# Side-chain substitutions in a minibinder against an Acetobacteraceae heme-binding protein

The target is a heme-binding protein from Acetobacteraceae, possibly a single domain of it.

Target sequence: MQLATALDYIDRALQIARERGVKVAVAVVDAGGHLVAFKKDDGTQLGSIELALSKARTSALFLRPTEDMEKALHAGKTMIAALPNVLPAGGGAPIMVNGAVIGALGLSGGEGETDARLAEVTIKAFGIS

Starting binder: NNNLGGGLTDEERERLEKELRRLQRKFIALMDEILSADDFDEEKYREAMRLKEEIQAVVAALQ

Predicted starting complex, target first:
């Protein structure tokens, strides 16, 4: 994961969220789950900072959207809530280049479904994997 | 490339990248099984975490 790539994803996420009237925090981590870049819009809820970071790390850990963990938890897989280093809340999505996951984006600021859709649309805007 | 990655040939890099894609697909498929099952299979989760260790080793070799 290059810094310039991480910033391109973050800036697109902020643009998409603003178009939908949502203020968000956005983090990008590398394939090892280490923070590469972070931005938040002015007036973003303070709790969103840590949630965006945790969603990015969770998505990098499981190589999938964090919404998948949220759905499994809601379906009764309660052990997911006890797994270390896992935030089972939508808004995390993997970043894929040339068929490999190179990092992940985490986004928080709206309701969980809104955050999941914003993350999904952001990844699809780069649309090629 | 940096000093840590400066020893990879193009062939070695391509092989590692192919291996990374293979391992990540295998991990994703295993996590699909874990998340779709009625009960949490702790043994499959430990297998997935061992596979994640292999993935991280390939990631480190590509850096």

All structures and changes in binding described here were computed, and none was checked by experiment.

## Step 1: F27W+I34Y

In the binder's first helix, F27 packed against target F62 and L63, while I34 only grazed target K77. The double substitution was predicted to bind far more weakly and was dropped. No reliable pose emerged. The larger rings may have crowded the interface, but either could have been responsible.

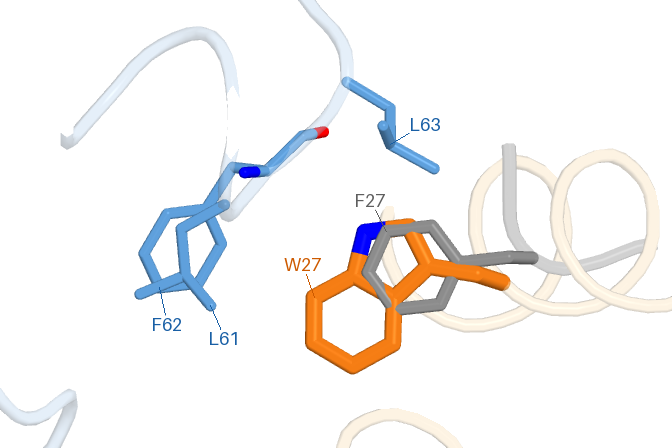
F27W near target L61, F62 and L63, with the old side chain in gray, the new one in orange and target residues in blue. Each close-up shows one of several predicted models, with close polar atoms joined by dashes; only those that persist from model to model count as bonds in the text.

## Step 2: Q24L+L35V

Binder Q24 lay against target L63 and V101 and hydrogen-bonded to the V101 backbone. Further along the helix, L35 rested on target R64 and M69, its backbone bonding to K77. Replacing both was expected to reduce affinity sharply, so the parent stayed. The variant could not be placed with confidence. Leucine cannot make glutamine's side-chain hydrogen bond, and valine is short and less suited to helices, so both were plausible causes.

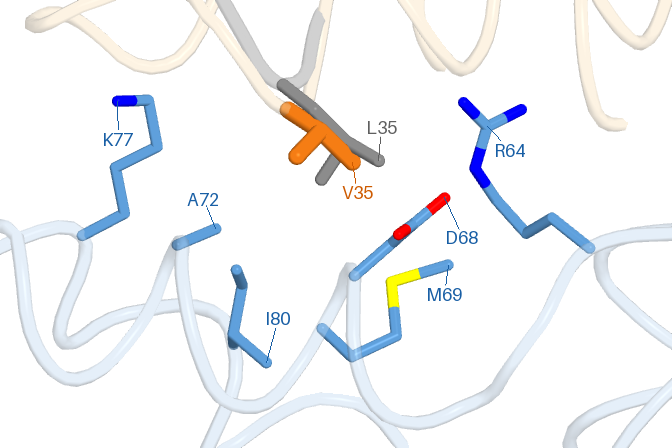
L35V, with the variant laid onto the parent's pose, near target R64, D68, M69, A72, K77 and I80.

## Step 3: L35Q

Here only binder L35 changed, the leucine resting on target R64 and M69. Predicted binding became much weaker, and leucine was retained. Glutamine merely brushed target R64, D68, M69, A72 and K77. Binder Q56 also lost its hydrogen bond to the target A31 backbone, although binder I28 gained a backbone bond to R64. A polar amide was probably a poor match for methionine and the aliphatic stem of arginine.

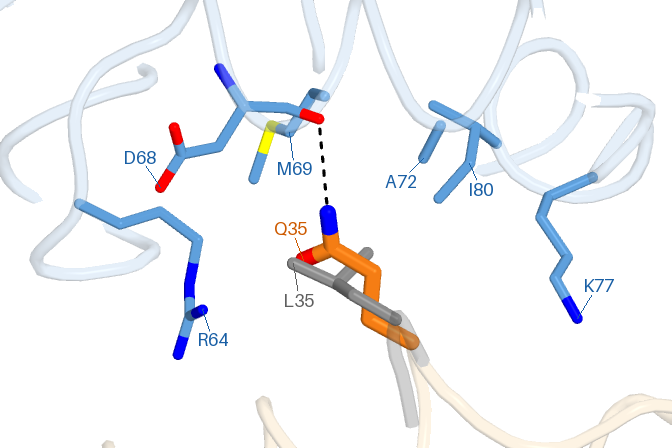
L35Q among target R64, D68, M69, A72, K77 and I80.

## Step 4: T9E+E42P

Neither binder T9, in the N-terminal loop, nor E42, near the start of the second helix, had a persistent target contact. The variant was predicted to bind more tightly and became the parent. The new residues made no steady contacts either, leaving the gain unexplained by the interface. Proline often suits a helix's first turn and might have steadied the binder, but the substitutions were not separated.

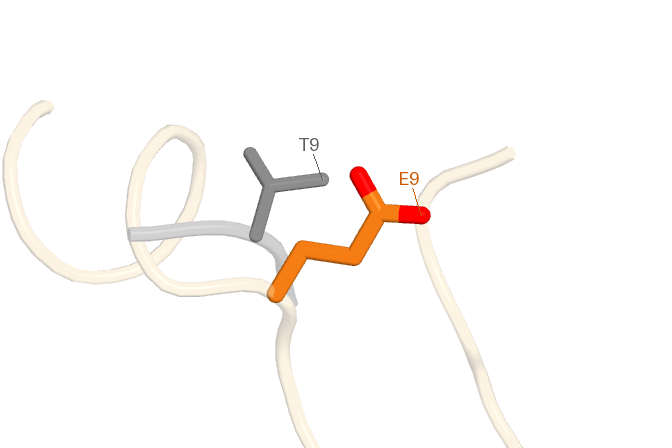
T9E, with no target residue close enough to draw.

## Step 5: L35M+A37L

Binder L35 packed on target R64 and M69, and both it and A37, in the loop between the helices, made backbone hydrogen bonds to target K77. A large reduction in affinity was expected, and the pair was discarded. L37 kept its bond. M35 touched target R64, D68 and M69 but no longer bonded to K77, and binder F40 came away from target L83. Hydrophobicity alone may have been insufficient at position 35, though the bulkier loop residue could also have been the cause.

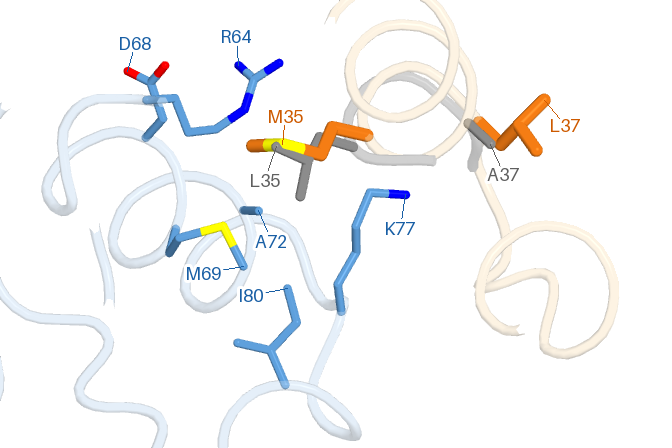
L35M+A37L near target R64, D68, M69, A72, K77 and I80.

## Step 6: L20P+Q24K

Binder L20 leaned on target A100, one helical turn from Q24 and its hydrogen bond to the target V101 backbone. This variant was predicted to bind much more weakly than the parent, which was kept. There was no trustworthy pose to inspect. Proline probably disrupted the helix, and lysine would have brought a charge up against hydrophobic target L63 and V101.

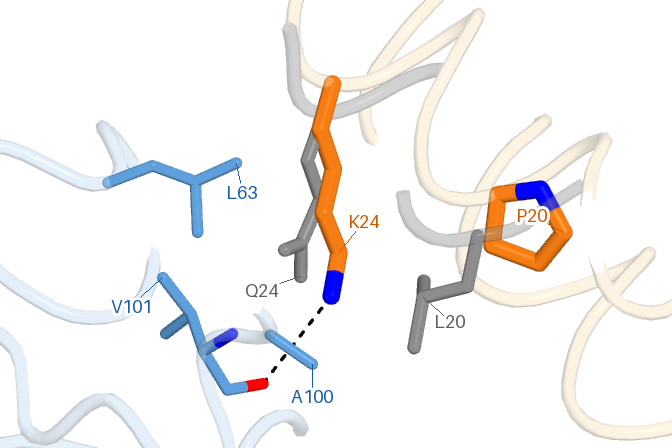
L20P+Q24K near target L63, A100 and V101.

## Step 7: I28V+I34L+Y45L

Binder I28 packed on target L63, I34 skimmed K77, and Y45, in the second helix, covered F62 and L83. Together the substitutions were expected to reduce affinity, and they were not carried forward. V28 kept its L63 contact and added a backbone bond to target R64, while L34 had no stable partner. L45 reached only L83, with binder M49 moving onto F62. Binder L35, F40 and K52 also lost contacts. Smaller side chains may have loosened the fit, but no single one could be blamed.

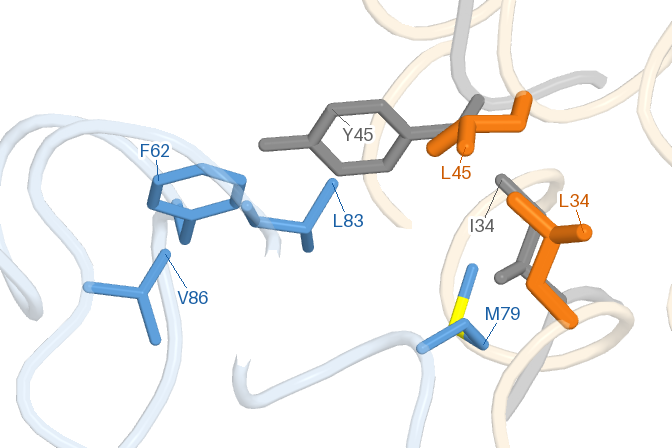
I34L and Y45L near target F62, M79, L83 and V86.

## Step 8: M31V

Binder M31, in the first helix, lay against target F62. Valine left predicted affinity essentially unchanged, and the parent stood. V31 touched both F62 and target R64, and binder I28 formed a backbone hydrogen bond to R64. The site apparently tolerated a smaller hydrophobic residue without benefiting from it.

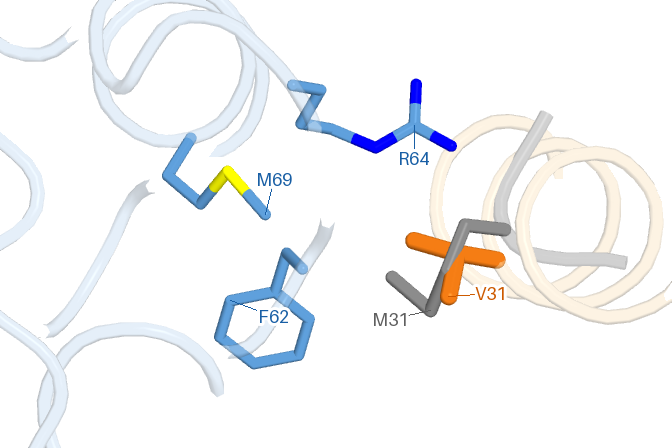
M31V beside target F62, R64 and M69.

## Step 9: F27Y+I28L+D32E

Binder F27 sat on target L61, F62 and L63, I28 packed on L63, and D32 formed a salt bridge with R64. The result was predicted to bind far more weakly and was set aside. No dependable pose was found. Each substitution was chemically conservative, suggesting that this helical face needed a precise fit at one or more of these positions.

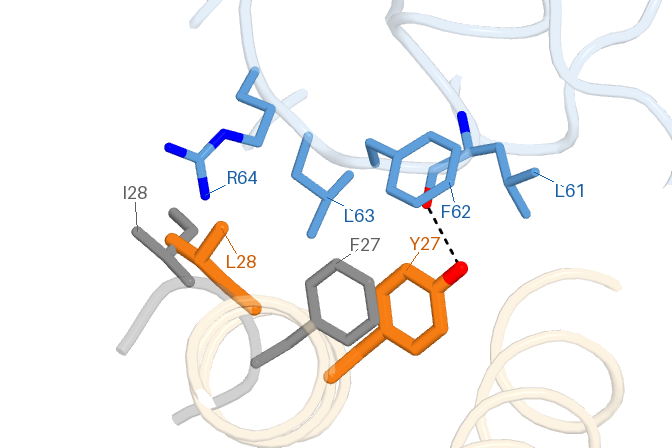
F27Y and I28L near target L61, F62, L63 and R64.

## Step 10: F40E

F40, in the binder's connecting loop, packed against target M79 and L83. Glutamate here was expected to enhance affinity, and this design became the parent.

E40 lay along target K77 and M79, hydrogen-bonding to the backbones of T78 and M79 and to the T78 side chain. These target residues begin a short helix, where free backbone NH groups suit a carboxylate, so helix capping was a likely source of the gain. Binder P42 and Y45 also settled onto M79, and I28 gained its backbone bond to target R64. In exchange, binder M31 and Y45 left target F62, and L35 gave up its backbone bond to K77.

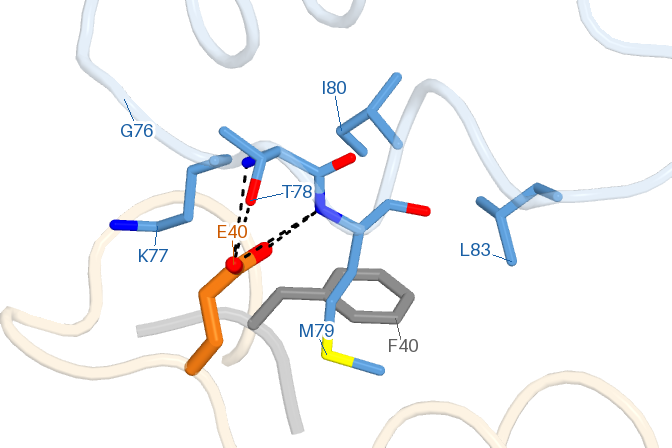
F40E beside target G76, K77, T78, M79, I80 and L83.

## Step 11: K26Q+R46A

Binder K26 and R46, one in each helix, had no lasting contact with the target. Predicted binding stayed about the same, so the parent was retained. Q26 and A46 were equally uninvolved, and the two positive charges seemed dispensable.

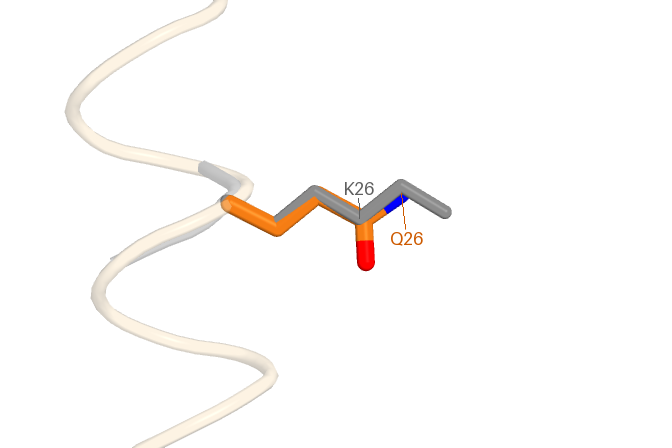
K26Q, with no target residue within drawing range.

## Step 12: N1P

The binder's first residue, N1, made no steady target contact. No appreciable change in affinity was expected from proline, and it was not adopted. P1 likewise found no partner, as one would anticipate for a terminus outside the interface.

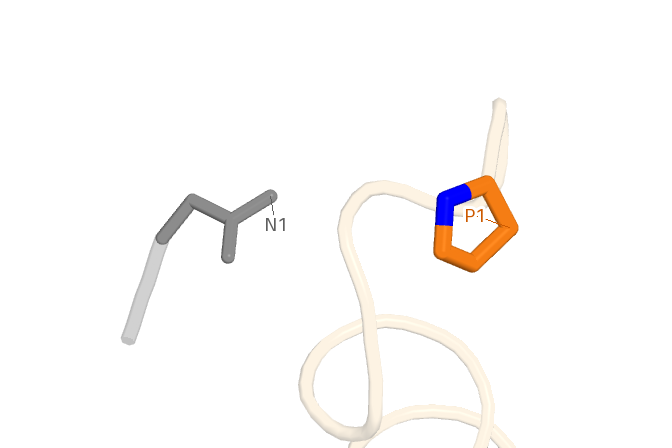
N1P, with the old binder laid onto the new pose and no target residue near enough to show.

## Step 13: M49F+V59I

On the second helix, binder M49 packed against target F62 and L83, and V59 against target A31. The variant was predicted to bind more weakly and was dropped. Both larger residues kept the same partners, but their surroundings shifted. Binder I28 and Q56 lost hydrogen bonds, and K52 exchanged its packing on target F62 for a bond to the A60 backbone. Binder M31 and E40 gained packing on target F62 and T78, respectively. The added bulk may have nudged the helix out of its preferred position.

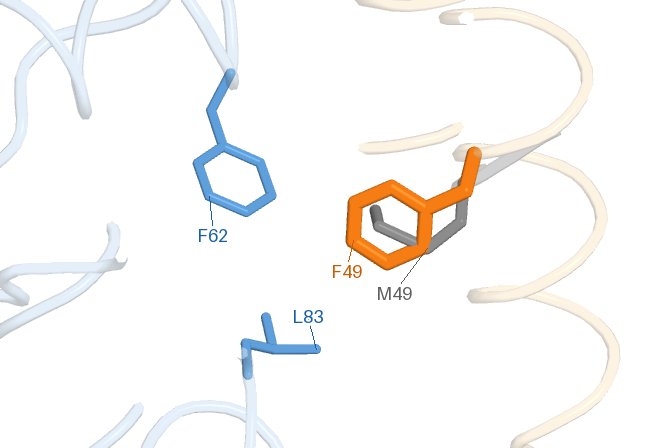
M49F against target F62 and L83.

## Step 14: Q24M+E47K

Binder Q24 packed on target L63 and V101 and bonded to the V101 backbone, whereas E47 had no regular target contact. Expected affinity fell steeply, leaving the parent in place. M24 packed on target L63, A100 and V101 but made no hydrogen bond, and K47 found no partner. Extra packing probably could not replace the amide's bond to the target strand. That reading fitted the leucine and lysine variants too, although Q24 was never changed alone.

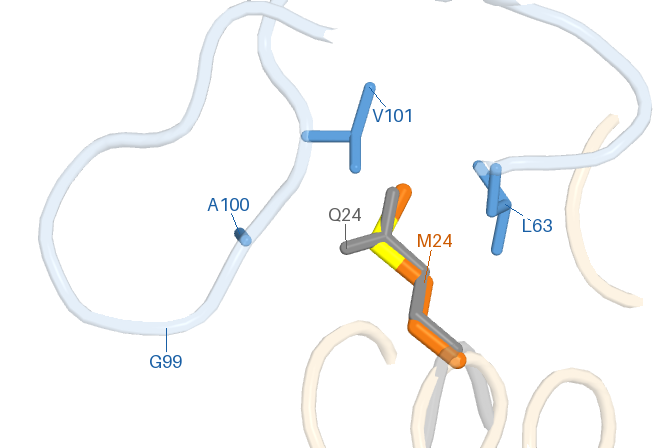
Q24M near target L63, G99, A100 and V101.

## Step 15: F27V+M31Y+D32A

In the parent, binder F27 covered target F62 and L63, M31 touched M69, and D32 paired with R64. The triple variant was predicted to bind much more weakly and was rejected. V27 reached only L63, Y31 packed on F62, and A32 had no steady contact. Binder Q56 shifted from target A31 to G32, among other rearrangements. Losing both the F27 ring and the salt bridge could account for the decline, so tyrosine's own effect remained unclear.

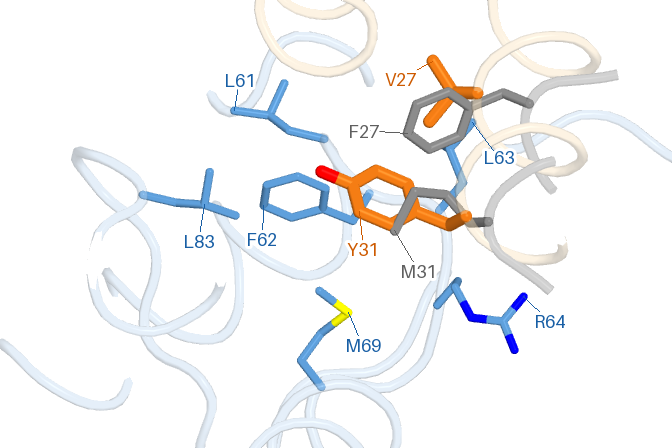
F27V and M31Y near target L61, F62, L63, R64, M69 and L83.

## Step 16: N2P+M31F+I55V

Binder N2 had no stable target contact, M31 rested on target M69, and I55, in the second helix, just reached target L63. The combination was expected to enhance affinity and became the parent. P2 and V55 made no steady contacts, while F31 nestled among target F62, R64, M69, I80 and L83. A broad nonpolar ring plausibly filled this hollow better than methionine or valine had. It was the likeliest contributor, though no variant isolated it.

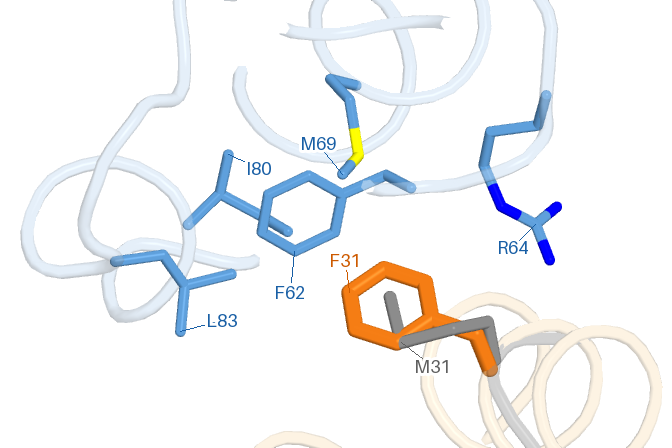
M31F among target F62, R64, M69, I80 and L83.

## Step 17: I28L+F31K+Q56R

Binder I28 packed on target L63 and made a backbone bond to R64, and F31 occupied the neighboring hollow. Binder Q56 touched target L61 and bonded to the A31 backbone. Much weaker binding was predicted, so the parent was kept. The complex could not be modelled confidently. Lysine in a greasy site beside target R64 was an obvious suspect, but the other substitutions also altered interface residues.

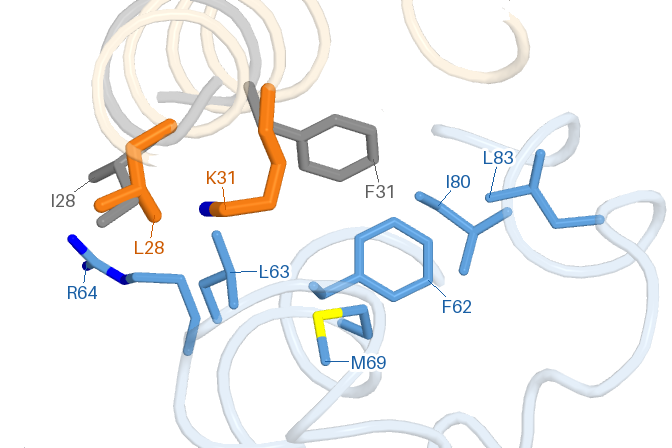
I28L and F31K near target F62, L63, R64, M69, I80 and L83.

## Step 18: F31D+D32W+L35W

All three binder residues met target R64: F31 from within the hollow, D32 through its salt bridge, and L35 by packing. The substitutions were expected to reduce affinity greatly and were not kept. D31 took over the salt bridge, W32 lay on R64, and W35 packed on target R64, M69 and I80. Binder P42 lost target M79, and M49 lost L83. Apparently, a relocated charge pair and bulky rings nearby could not make up for the original fit around F31.

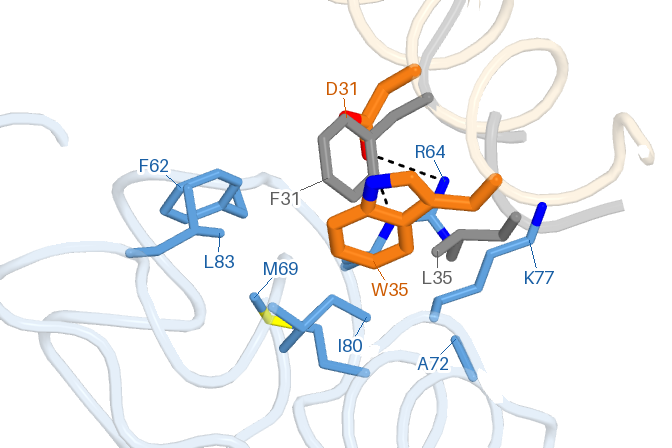
F31D and L35W near target F62, R64, M69, A72, K77, I80 and L83.

## The final design

The best design came from step 16 and carried N2P+T9E+M31F+F40E+E42P+I55V. It had a confidently modelled interface and was predicted to bind far more tightly than the starting binder.

Final binder: NPNLGGGLEDEERERLEKELRRLQRKFIALFDEILSADDEDPEKYREAMRLKEEVQAVVAALQ

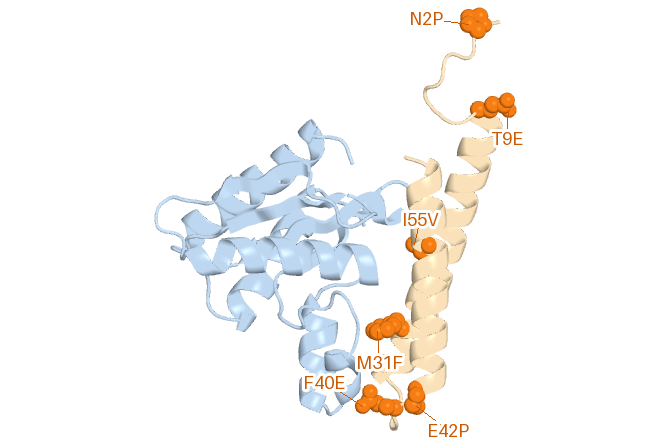
The final complex, with the target in pale blue, the binder in pale orange and side chains that differ from the start as orange spheres.

## What this target wants

The predictions favored a close-fitting hydrophobic center: binder F27 and I28 over target F62 and L63, F31 in the hollow bounded by F62, M69, I80 and L83, and L35 against R64. From the second helix, binder Y45 and M49 covered target M79, L83 and F62, with K52, Q56 and V59 extending the contact to target L61 and A31.

Around that center, the models favored well-placed polar groups: an amide at binder position 24 for the target V101 backbone, aspartate at 32 for target R64, and glutamate at 40 for target T78 and M79. Binder positions 1, 26 and 46 appeared tolerant.

The predictions argued against charge at binder position 31, proline within the first helix, extra bulk at 49 and 59 together, and replacing Q24, F27 or L35. Most of these lessons came from combined substitutions. The firmest, each resting on a single change, were to keep leucine over glutamine at 35 and to choose glutamate over phenylalanine at 40.